Nanobody mutations against a MoaD/ThiS family protein

The starting design was a nanobody that sat with all three CDR loops against its target, a MoaD/ThiS family protein from a Nitrososphaeria archaeon. Every structure and binding outcome here was computed, and nothing was measured.

Target: MQVLIGLLSRQDFLYGVAIIRGGLGGAYPLITVKTRYYAYLREVTGLREEEIALEEGSTVADLVEKLVKRYGEPLRRYILTEDMELRPNIAVAVNGVKVSEEPLRKTLREGDTVVILPPISGGT

Starting binder: EVQLLESGGGLVQPGGSLRLSCAASGRTFNIINMAWFRQAPGKERELVSEIDFGGSTYYADSVKGRFTISRDNSKNTLYLQMNSLKPEDTAVYYCNAEQLAGLRLVEYWGQGTLVTVSS

Numbering runs sequentially along each chain. In CDR1, I32 and N33 lay against the target's Y38, P118 and I120. In CDR2, F53 also met target I120, while E50 formed a salt bridge with target R42. CDR3 hydrogen-bonded to target Y38 through E98, and paired its backbone with target G96 and K98. Each trial began from the best design so far, called the template.

1. The first trial was S56F+L103V+L105I. S56 grazed target A39 and Y40, while the leucines made the backbone bonds to target K98 and G96. Predicted affinity was higher, and this variant became the template. F56 lay across target A39, Y40, R42 and E43, both backbone bonds survived, and I105 traded target L117 for V115. The ring's added coverage may have helped, though no mutation was tested alone.

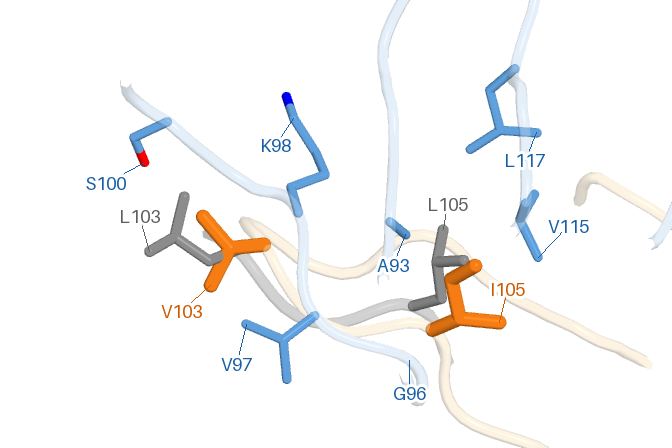
L105I and L103V near target G96, K98, V115 and L117, with old side chains gray, new ones orange and target residues blue. Each close-up shows one of several predicted models, with close polar atoms joined by dashes; a bond that most other predictions lack is treated as absent in the text.

2. F53N+F56W+E98Y changed the ring spanning target Y38 and I120, the ring by target R42, and the glutamate bonded to target R36 and Y38. When modeled, the complex was greatly destabilized. No reliable pose emerged, so the cause stayed open.

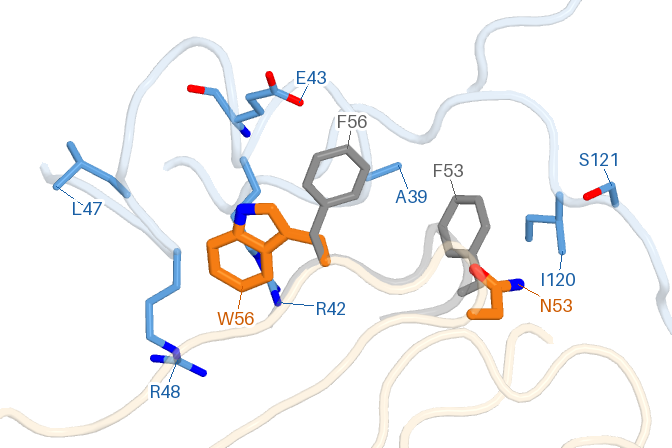
F53N and F56W, laid onto the template's pose, near target A39, R42 and I120.

3. E107D shortened a CDR3 residue with no lasting target contact. In silico, affinity was about the same, and the template was kept. D107 also stayed clear of the target, which probably explained the indifference.

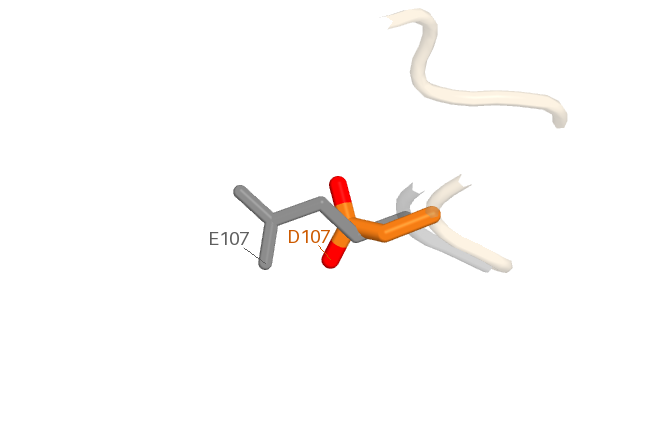
E107D, with no target residue close enough to draw.

4. Next came F29M+N33L+E107D. F29 touched target T124, N33 touched target Y38, and E107 had no steady partner. This variant had higher predicted affinity, and all three mutations were carried forward. M29 only brushed target G122 and G123, while L33 rested on target Y38. Leucine may have suited that aromatic ring better than a polar amide, but its effect was not separated from that of F29M.

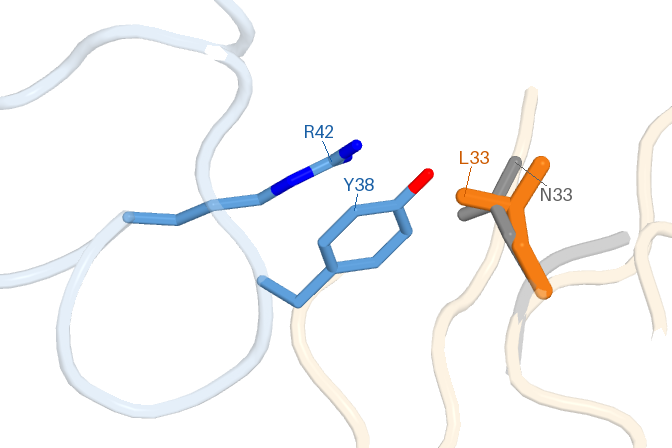
N33L beside target Y38 and R42.

5. L33H+F53I+G54S altered two residues resting on target Y38 and a glycine skimming target A39. The modeled complex was strongly destabilized. It had no dependable pose, so poorer packing around target Y38 was only a guess.

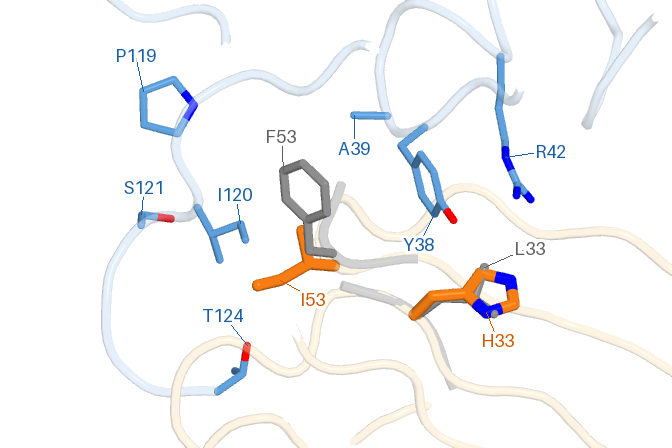
F53I and L33H, laid onto the template's pose, near target Y38, A39 and I120.

6. In I32V+F56N+V103T, the old residues touched target Y38 and I120, R42, and K98, respectively. The calculation put affinity far lower. The binder could not be placed with confidence, but each mutation removed nonpolar surface, a possible cause.

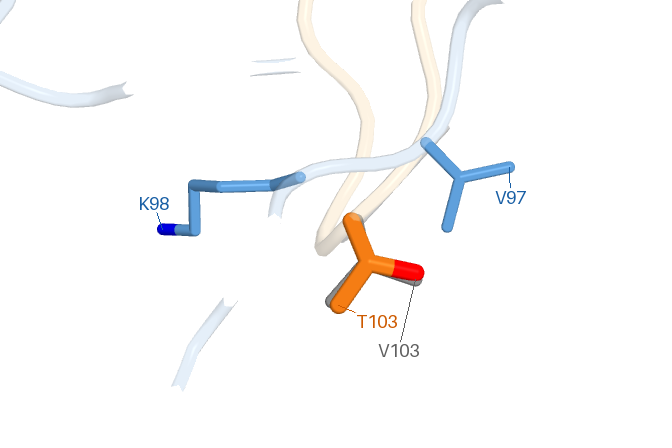
V103T, laid onto the template's pose, beside target V97 and K98.

7. E50D shortened the acid that formed salt bridges with target R42 and R48. Predicted affinity was higher, and this variant became the template. D50 kept both bridges but no longer packed against R48, while binder D52 gained packing and F56 a backbone hydrogen bond with target R42. The shorter acid perhaps let that arginine settle closer against CDR2.

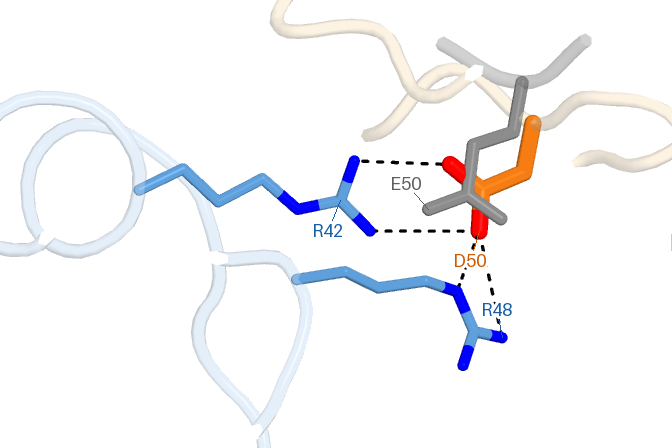
E50D with target R42 and R48.

8. F53V replaced the ring lying on target Y38, A39, P119 and I120. When it was modeled, the complex was destabilized. V53 reached only I120, suggesting that a small hydrophobic side chain could not span the two target loops.

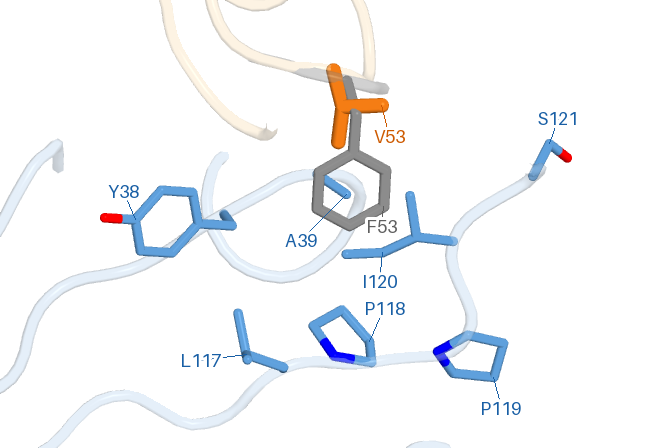
F53V near target Y38, A39, P119 and I120.

9. Y58R changed the tyrosine resting against target R48. In silico, affinity fell sharply. R58 touched both target R42 and R48, and binder D52 lost its packing on R42. Placing a positive charge beside two arginines was the likely cost.

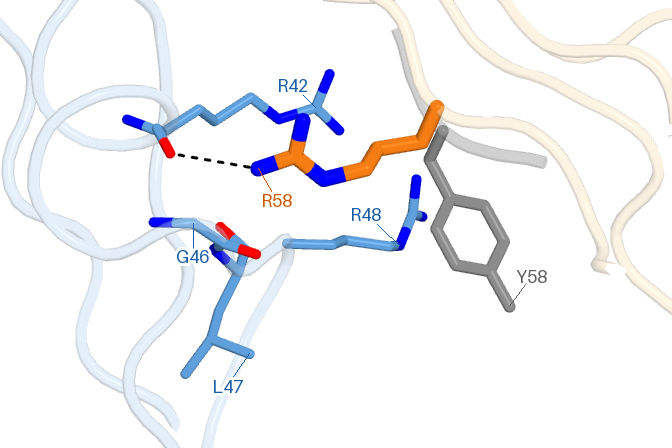
Y58R beside target R42 and R48.

10. I32R+F56I+T57Y followed. I32 sat on target Y38 and I120, F56 covered target A39, Y40, R42 and E43, and T57 grazed R42. Predicted affinity was far below the template's. No trustworthy pose resulted; a charge in a nonpolar patch and the loss of a ring were both plausible causes.

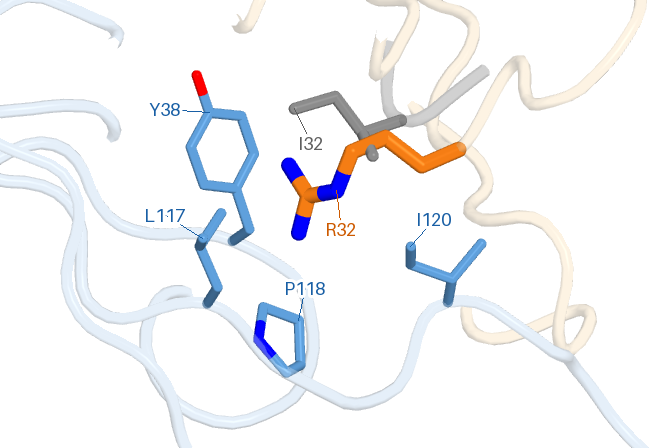
I32R near target Y38, P118 and I120.

11. In D52Y+Y58S+V103T, D52 had held target R42 by a salt bridge and A39 by a hydrogen bond, while Y58 met target R48 and V103 target K98. The modeled complex was much less stable. The pose shifted, Y52 bonded to the backbone of target P118, S58 barely reached the target, and T103 kept its backbone bond. Losing the bridges from D52 to target R42 and from D50 to target R48 probably contributed.

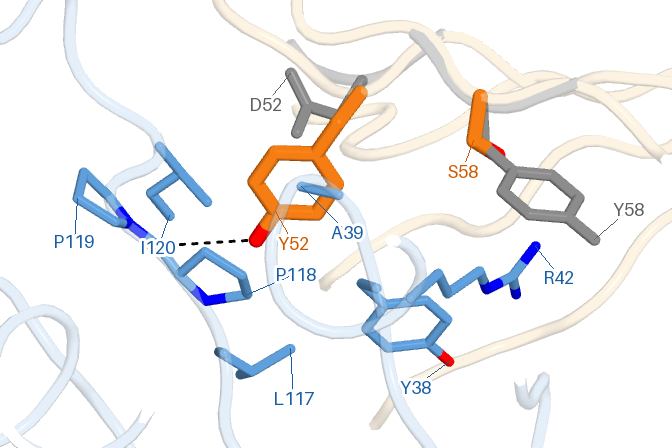
D52Y and Y58S near target Y38, R42 and P118, with the old binder laid onto the new pose.

12. F53D put an acid in place of the ring on target Y38, A39, P119 and I120. Computed affinity dropped steeply. Like valine, D53 kept only I120, and its charge beside a nonpolar surface may explain why it fared worse still.

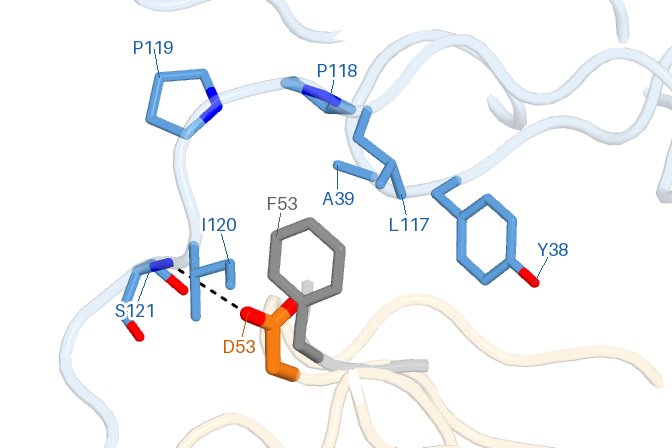
F53D near target Y38, A39, P119 and I120.

13. F56Y+Y58M+E98Y changed the rings against target R42 and R48, and the acid bonded to target R36 and Y38. This variant's predicted affinity was much lower. Y56 added a hydrogen bond to target E43, and M58 touched target R42, L47 and R48, but Y98 made neither of the glutamate's bonds. That loss may have outweighed the new contacts.

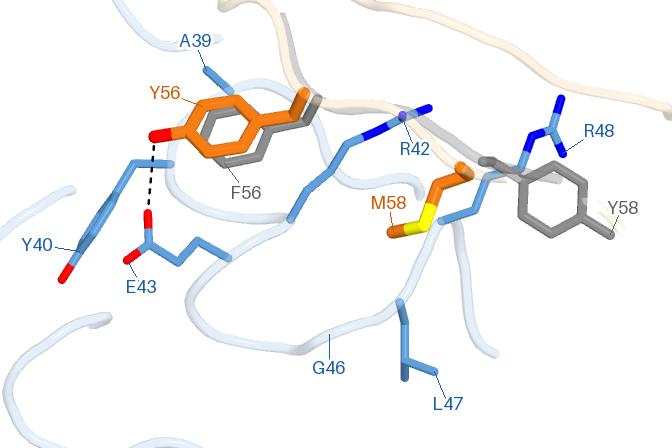
F56Y and Y58M near target R42, E43 and R48.

14. L33N+D50E+F56N involved the leucine on target Y38, the acid bridging target R42 and R48, and the ring over the target's helix. When modeled, the complex was heavily destabilized. N33 still touched Y38 and E50 kept both bridges, but N56 lost target Y40 and E43. Undoing the favorable E50D presumably hurt, and the two polar replacements may have added to the cost.

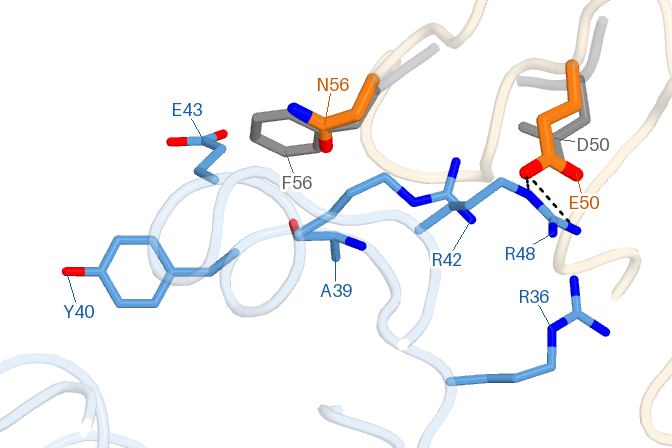
F56N and D50E near target Y40, R42, E43 and R48.

15. In T57E+E98H+V103Y, T57 had brushed target R42, E98 had bonded to target R36 and Y38, and V103 to the backbone of target K98. In silico, affinity was far lower. E57 had no steady contact, Y103 added target V97, and H98 kept the hydrogen bond but lost the salt bridge. The missing charge pair was a reasonable suspect, though it was not isolated.

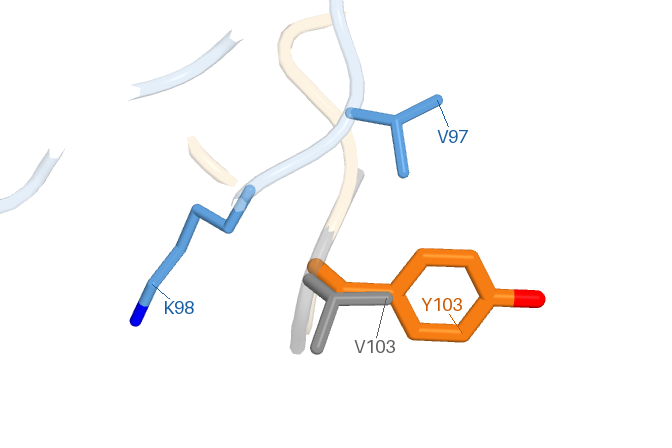
V103Y beside target V97 and K98.

16. Y58H+E98F+I105Q replaced the partners of target R48, of R36 and Y38, and of G96 and V115. Predicted affinity fell well below the template's, a large loss. The pose was too uncertain to read, although phenylalanine could not have supplied the glutamate's salt bridge.

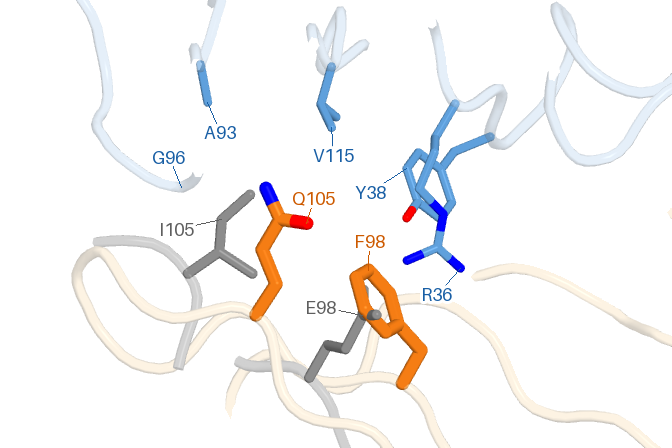
I105Q and E98F near target R36, Y38, G96 and V115.

17. D52N+G54D+Y58S changed the acid paired with target R42, the glycine near target A39, and the tyrosine on target R48. The modeled complex was severely destabilized. N52 kept its hydrogen bond to the A39 backbone but lost the salt bridge, D54 sat near target E43, and S58 left R48 to hydrogen-bond with R42. Lost attraction and new repulsion between acids may both have counted.

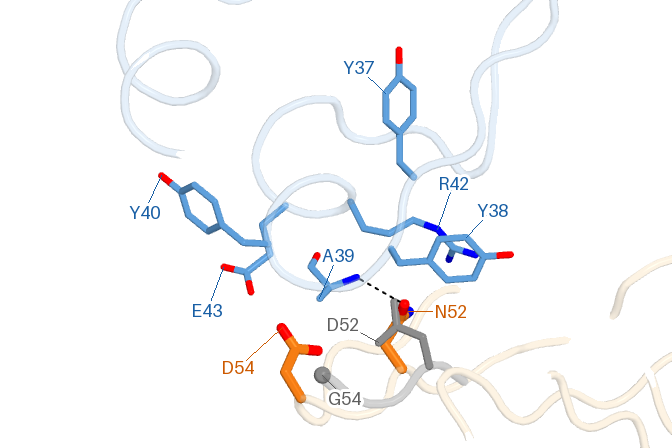
D52N and G54D near target A39, R42 and E43.

The best design was the template from trial 7, carrying F29M+N33L+E50D+S56F+L103V+L105I+E107D. It was predicted to bind far better than the start, with a confidently modeled interface.

Final binder: EVQLLESGGGLVQPGGSLRLSCAASGRTMNIILMAWFRQAPGKERELVSDIDFGGFTYYADSVKGRFTISRDNSKNTLYLQMNSLKPEDTAVYYCNAEQLAGVRIVDYWGQGTLVTVSS

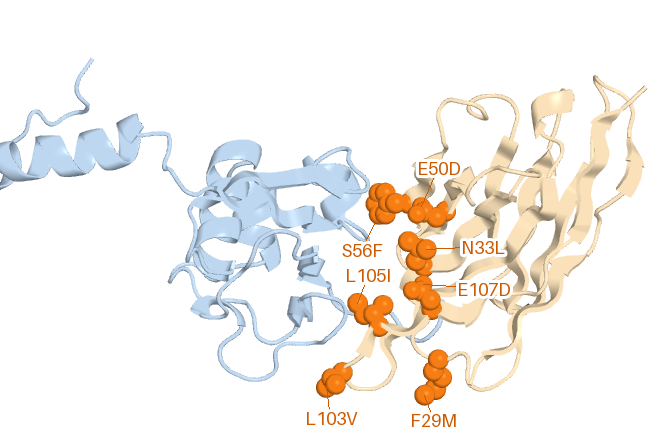
The final complex, with the target pale blue, the binder pale orange, and side chains that differ from the start as orange spheres.

For this target, the predictions favored acids facing its arginines: binder D50 with R42 and R48, D52 with R42, and E98 with R36 as well as Y38. At position 50, aspartate did better than glutamate. They also favored nonpolar cover, with binder I32 and L33 on target Y38, F53 spanning target Y38 and I120, F56 over the helix, and Y58 against target R48. Binder V103 and I105 held the backbone bonds to target K98 and G96. The evidence was cleanest at positions 50, 53 and 58, since the other interface positions changed only in combination.

The predictions disfavored a small or acidic side chain at binder position 53 and an arginine at 58. Less directly, they argued against removing the acids at 52 and 98, giving up the ring at 56, or placing an acid beside target E43.